Interviewer: How does a binder grip a surface where arginines surround a few nonpolar side chains? That is the problem on this type II toxin-antitoxin HicA family toxin from a Planctomycetaceae bacterium.

The target sequence is: MAKSLYRFIAMRPANRQLQQLLLDLGFEGRESVEPNCLVFEHAESKARILMPANRDEEPAREMDVISIRTHLMRRGHLDQAGFERFLKEGP

The starting 89-residue minibinder is: MSSKEKVDELMDELAELFNEFVARNGPDDGESPAVVAFRFLNDPKGVELLERIAETLQTLSEEDREEYLKIFAEEFFEVLVAEAREEAA

Folding the sequences together gives this model.
Amino acid sequence: MAKSLYRFIAMRPANRQLQQLLLDLGFEGRESVEPNCLVFEHAESKARILMPANRDEEPAREMDVISIRTHLMRRGHLDQAGFERFLKEGP
Amino acid sequence: MSSKEKVDELMDELAELFNEFVARNGPDDGESPAVVAFRFLNDPKGVELLERIAETLQTLSEEDREEYLKIFAEEFFEVLVAEAREEAA
């Protein structure tokens, strides 16, 4: 419990910060027809990333951070060093 | 295209599908990340894509197949390892 909780607090950006990372990488956000989801698309790569909506100031869920990182890295938008810098310094 | 390029494309598709699954079905009610990942591994689209990856891996040399299996484990298994580490402690 204690180490999961403190790791959670220390390591997770707010959802707004994740959204800003995507914008900085060239993604454009739009509303999804599905409730509670935002969609970010990159016009060149055609990558699509979904995120929870209406939780901008909440810490991002660990699974969202991990799944988005993996997707961005696969598509060449971010490398591990860039992701680690984002976690330490923000967008 | 080469078999390696095909594996890479399929893994890109898997990452996108996984992100979509997590965003829609993630742990909103205290569900663990491992439970979410398990549900994805049993989703028909997830299973279908994993089967295509497995089939394509069989067309590679043994050395290339081992390399891609390590990459797969690192990129996708990390989610499960993180959950197991939290639960085991």

Designer: It has to accommodate the charges while covering the greasy parts. All structures and outcomes here are computed predictions, not measurements. Residues belong to the binder unless assigned to the target.

Interviewer: What does Asn19 to Gln do?

Designer: Asn19, in helix 1, rests against target Ile49 and hydrogen-bonds to the backbone of target Leu50. The change is predicted to be beneficial. Gln19 keeps both contacts and adds target Ser67 and Ile68, probably because its extra methylene extends its reach. This mutant becomes the reference, the best design so far, on which further changes are made and judged.

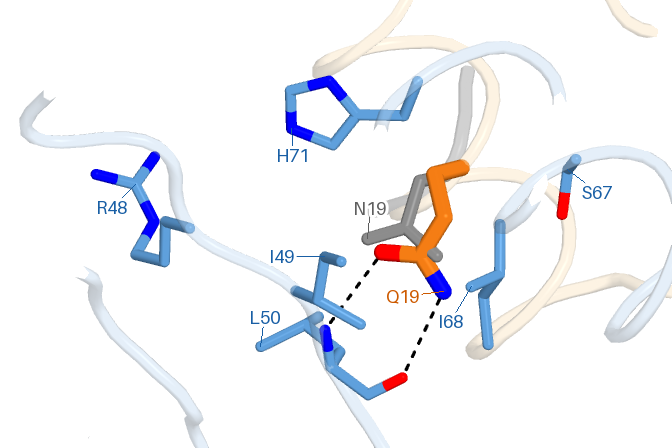
Asn19 to Gln, old side chain gray and new orange, with target residues including Ile49, Leu50, Ser67 and Ile68 in blue. The close-ups each come from a single predicted structure, whose polar contacts are dashed; the text follows the consensus of the predictions, so the two can differ.

Interviewer: And Glu20 to Tyr with Glu87 to Arg?

Designer: Glu20 forms a salt bridge with target Arg48 and touches target Leu50; Glu87, in helix 4, has no steady partner. The pair is computed to be strongly unfavorable. No reliable bound arrangement emerges. Losing the bridge while adding positive charge may suit this basic surface poorly.

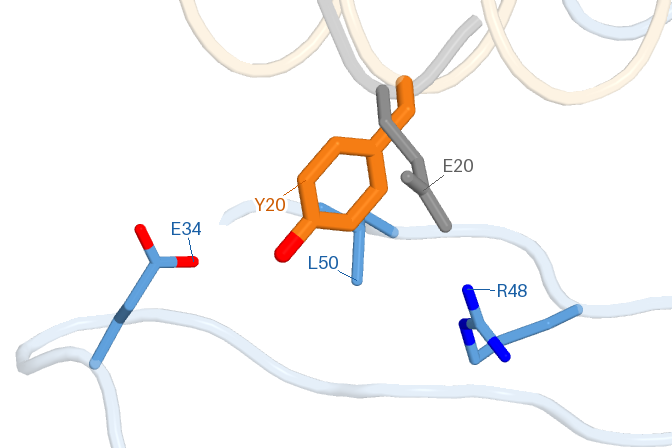
Glu20 to Tyr, overlaid on the reference pose, with target Glu34, Arg48 and Leu50.

Interviewer: What about Ile71 to Val, Glu78 to Arg, Glu83 to Asp and Glu87 to Tyr?

Designer: In helix 4, Glu78 pairs with target Arg69, Ile71 and Glu83 graze target Arg74 and Tyr6 respectively, and Glu87 is free. This mutant is predicted to be strongly deleterious and cannot be placed with confidence. Arg78 may repel target Arg69, though that change isn't isolated.

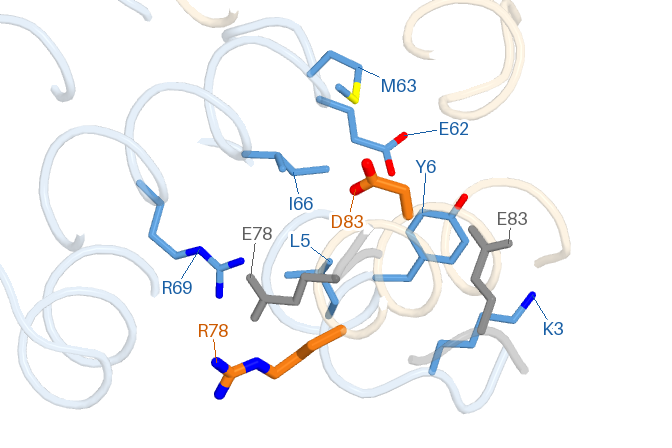
Glu83 to Asp and Glu78 to Arg, overlaid on the reference pose, with target Tyr6, Ile66 and Arg69.

Interviewer: How about Asp8 to Gln and Ala23 to Gln?

Designer: Toward opposite ends of helix 1, Asp8 bridges to target Arg74, while Ala23 touches target Leu50 and bonds through its backbone to target Arg61. The result is computed to be strongly unfavorable. The binder shifts, Gln23 adds target Met51, and Gln8 only skims target Arg74. Either the lost charge or the added bulk could be responsible.

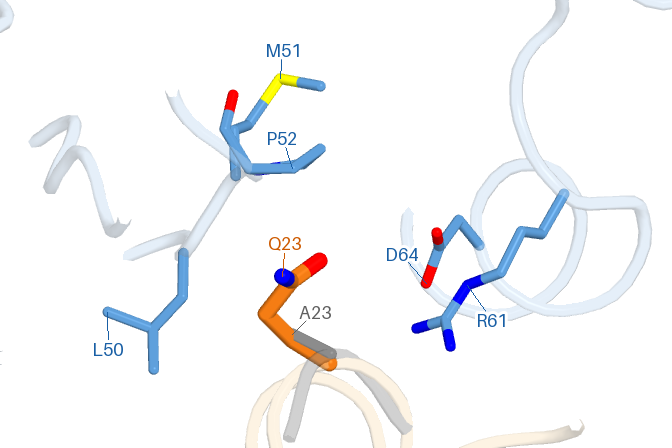
Ala23 to Gln, with target Leu50, Met51 and Arg61.

Interviewer: And Ala23 to Val, Pro33 to Thr, Phe38 to Arg and Asn42 to Lys?

Designer: Ala23 meets target Leu50 and Arg61. In helix 2, Pro33 lies against target Met63, while the other two lack steady contacts. The set is predicted to be beneficial. Val23 keeps its partners, Thr33 adds target Glu62, and Gln19 gains target His71. Snugger packing may explain it, but no single change earns the credit. All four enter the reference.

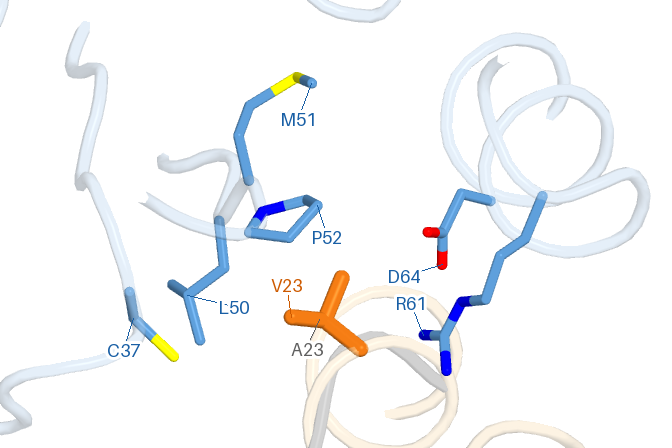
Ala23 to Val, with target Leu50, Pro52 and Arg61.

Interviewer: What happens with Glu16 to Tyr and Glu20 to Tyr?

Designer: Glu16, in helix 1, hydrogen-bonds to the target's Arg48 backbone and His71, and pairs with its Arg75. Glu20 touches target Leu50. This is computed to be strongly unfavorable, leaving no dependable placement. The rings probably cannot reproduce Glu16's polar network.

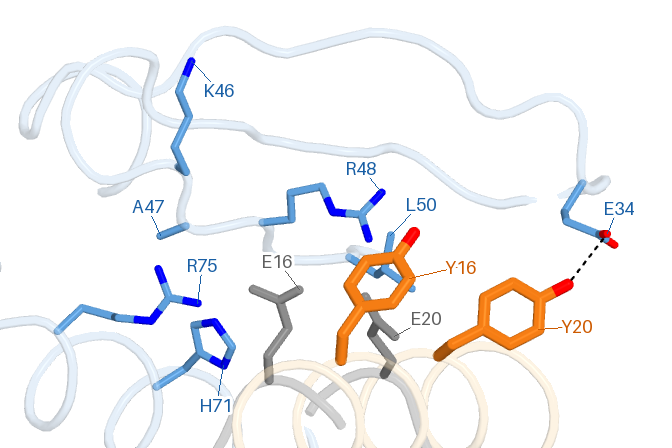
Glu16 to Tyr and Glu20 to Tyr, with target Arg48, Leu50, His71 and Arg75.

Interviewer: And Glu16 to Leu, Glu20 to Asp, Gly26 to Leu and Glu75 to Asp?

Designer: Besides those same two glutamates, this involves loop residue Gly26, which brushes target Arg61, and helix 4's Glu75, which bridges to target Arg74. The combination is predicted to be strongly deleterious. Its placement is uncertain; shorter acids may miss their partners, and leucine's side chain cannot hydrogen-bond.

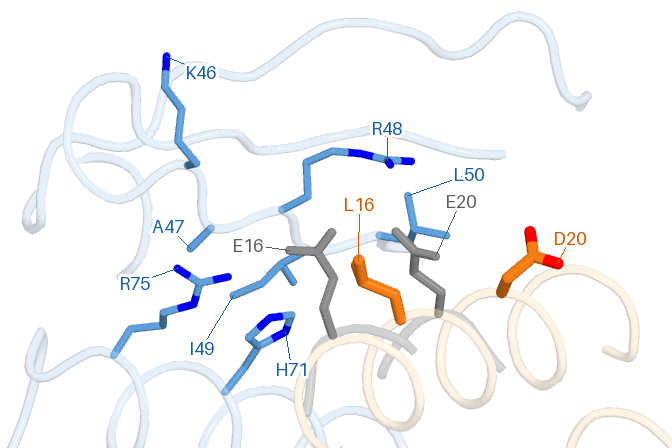
Glu16 to Leu and Glu20 to Asp, with target Arg48, Leu50, His71 and Arg75.

Interviewer: What about Glu16 to Leu alone?

Designer: Glu16 links target Arg48, His71 and Arg75. Replacing it is computed to be strongly unfavorable, with no credible complex. This change suffices by itself, suggesting that the polar pocket needs the carboxylate.

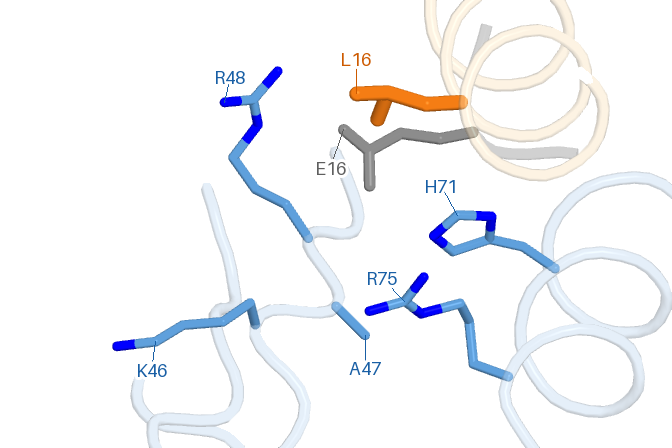
Glu16 to Leu, with target Arg48, His71 and Arg75.

Interviewer: How do Asp12 to Gln and Pro27 to Ile fare?

Designer: Asp12, in helix 1, bridges to target Arg74 and Arg75; Pro27, in the loop, grazes target Arg61 and Met63. The mutant is predicted to be deleterious. Gln12 still touches both arginines and Ile27 settles against target Met63, but that packing apparently cannot repay the lost salt bridges.

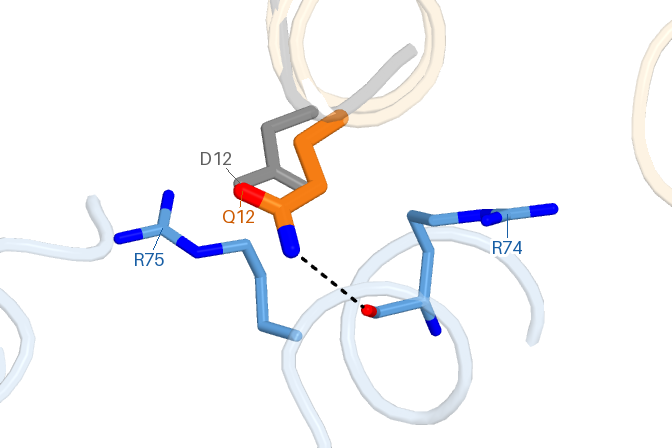
Asp12 to Gln, with target Arg74 and Arg75.

Interviewer: And Met11 to Trp, Ala15 to Thr, Val22 to His and Thr33 to Trp?

Designer: Met11 contacts target Arg74, Ala15 target His71 and Arg74, Val22 target Met63, Asp64 and Ser67, and Thr33 target Glu62 and Met63. Together the changes are computed to be strongly unfavorable. No clear binding mode remains, plausibly because four larger side chains crowd the target helix.

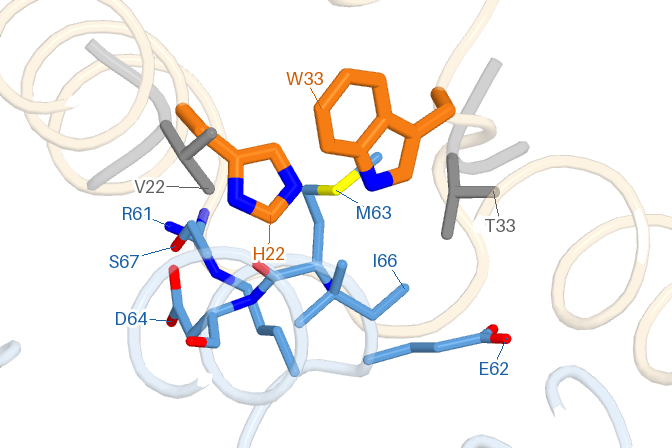
Val22 to His and Thr33 to Trp, overlaid on the reference pose, with target Glu62, Met63 and Ser67.

Interviewer: What of Ser2 to Thr, Asp12 to Pro, Phe18 to Arg and Thr33 to Ala?

Designer: Ser2 is free, Asp12 holds target Arg74 and Arg75, Phe18 covers target Met63 and Ser67, and Thr33 meets target Glu62 and Met63. This set is predicted to be strongly deleterious. The binder moves, Pro12 and Arg18 make only glancing contact, and Ala33 disengages. Proline probably distorts helix 1 as well as removing the charge.

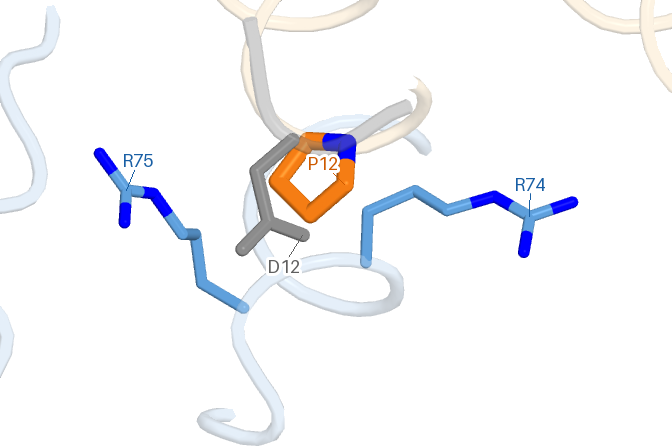
Asp12 to Pro, with target Arg74 and Arg75.

Interviewer: And Pro27 to Gly with Phe76 to Tyr?

Designer: Pro27 skims target Arg61 and Met63; Phe76, in helix 4, leans on target Thr70. The pair is computed to be favorable. Gly27's backbone hydrogen-bonds to target Arg61, Tyr76 keeps its partner, and the Glu74 and Glu75 backbones bond to target Arg69. Glu16 loses its bond to target His71 and bridges to target Arg48 instead of Arg75. A more flexible loop may help, though the two changes aren't separated. Both join the reference.

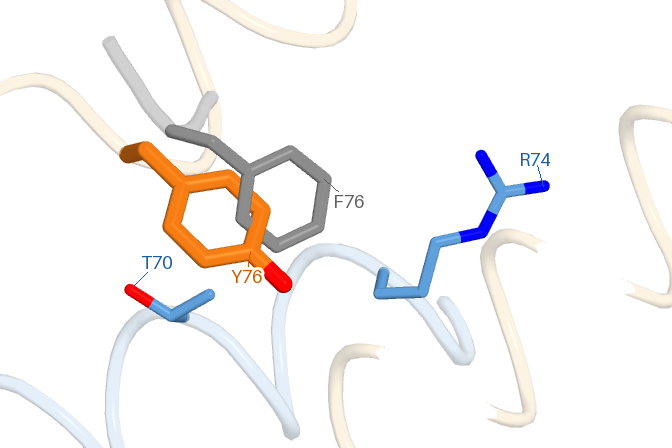
Phe76 to Tyr, with target Thr70 and Arg74.

Interviewer: What about Asp8 to Glu, Met11 to Leu, Asp12 to Ile and Val81 to Ala?

Designer: The first three surround target Arg74, with Asp12 also bridging to target Arg75; Val81 has no steady partner. The mutant is predicted to be strongly deleterious. Glu8 keeps its bridge and Leu11 its packing, but Ile12 touches the arginines without balancing their charge. That is a likely contributor, as with Gln12.

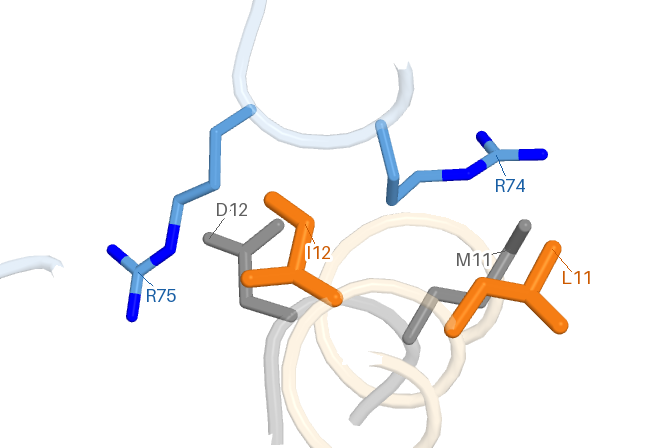
Asp12 to Ile and Met11 to Leu, with target Arg74 and Arg75.

Interviewer: And Ala15 to Glu?

Designer: Ala15 tucks against target His71 and Arg74. The change is computed to be strongly unfavorable, and no trustworthy complex results. Despite the positive charge nearby, there is probably too little room for glutamate.

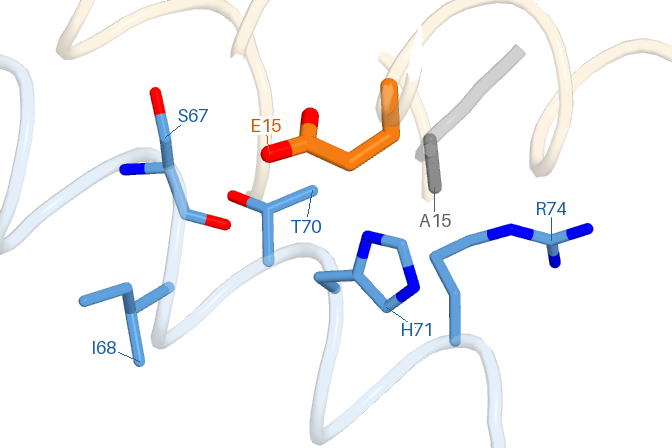
Ala15 to Glu, with target Thr70, His71 and Arg74.

Interviewer: How about Glu16 to Met, Glu20 to Leu, Glu31 to Leu and Glu78 to Phe?

Designer: Glu16 and Glu20 now both pair with target Arg48, Glu78 lies along target Ile66 and Arg69, and loop residue Glu31 is free. Removing these acids is predicted to be strongly deleterious. The binder finds no definite seat. Losing Glu16 could be enough, judging from Leu16.

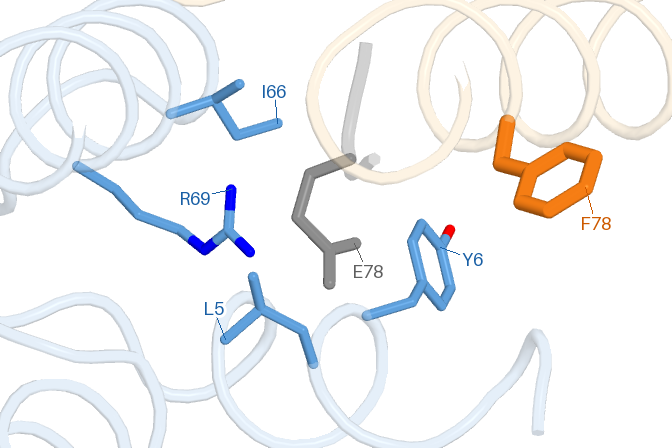
Glu78 to Phe, overlaid on the reference pose, with target Leu5, Tyr6, Ile66 and Arg69.

Interviewer: And Met11 to Ile, Val23 to Trp, Glu75 to Leu and Glu78 to Asp?

Designer: Met11 touches target Arg74 and Glu75 bridges to it; Val23 meets target Leu50, and Glu78 target Ile66 and Arg69. This mutant is computed to be strongly unfavorable. Trp23 adds target Cys37 and Met51, Asp78 pairs with target Arg69, and Ile11 and Leu75 touch target Arg74. Losing Glu75's bridge may matter, but the contacts don't readily explain so large a drop.

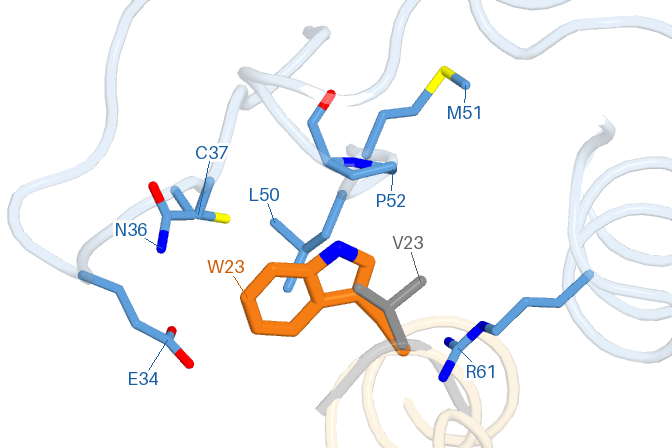
Val23 to Trp, with target Cys37, Leu50, Met51 and Arg61.

Interviewer: Which design comes out best overall?

Designer: The reference carrying Gln19, Val23, Gly27, Thr33, Arg38, Lys42 and Tyr76. Together these changes are predicted to be strongly beneficial relative to the start, and the interface is modelled with confidence.

Its sequence is: MSSKEKVDELMDELAELFQEFVVRNGGDDGESTAVVARRFLKDPKGVELLERIAETLQTLSEEDREEYLKIFAEEYFEVLVAEAREEAA

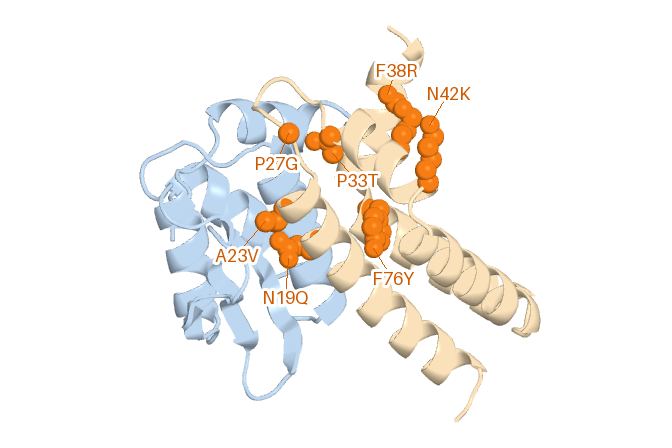
The whole final complex, target pale blue and binder pale orange, with side chains that differ from the start as orange spheres.

Interviewer: So what does this target want from a binder?

Designer: The predictions favor acids facing its arginines: Asp8, Asp12 and Glu75 around target Arg74, and Glu16 and Glu20 at target Arg48. Single changes give the clearest evidence, supporting glutamate at 16, a small residue at 15, and glutamine at 19 to span the target's strand and helix.

Less directly, they favor modest side chains at 22, 23 and 33 near target Leu50 and Met63, a flexible loop offering backbone bonds to target Arg61, and an aromatic ring at 76 against target Thr70. They disfavor trading interface acids for neutral or positive residues, proline in the middle of helix 1, and extra bulk where the helices already meet closely.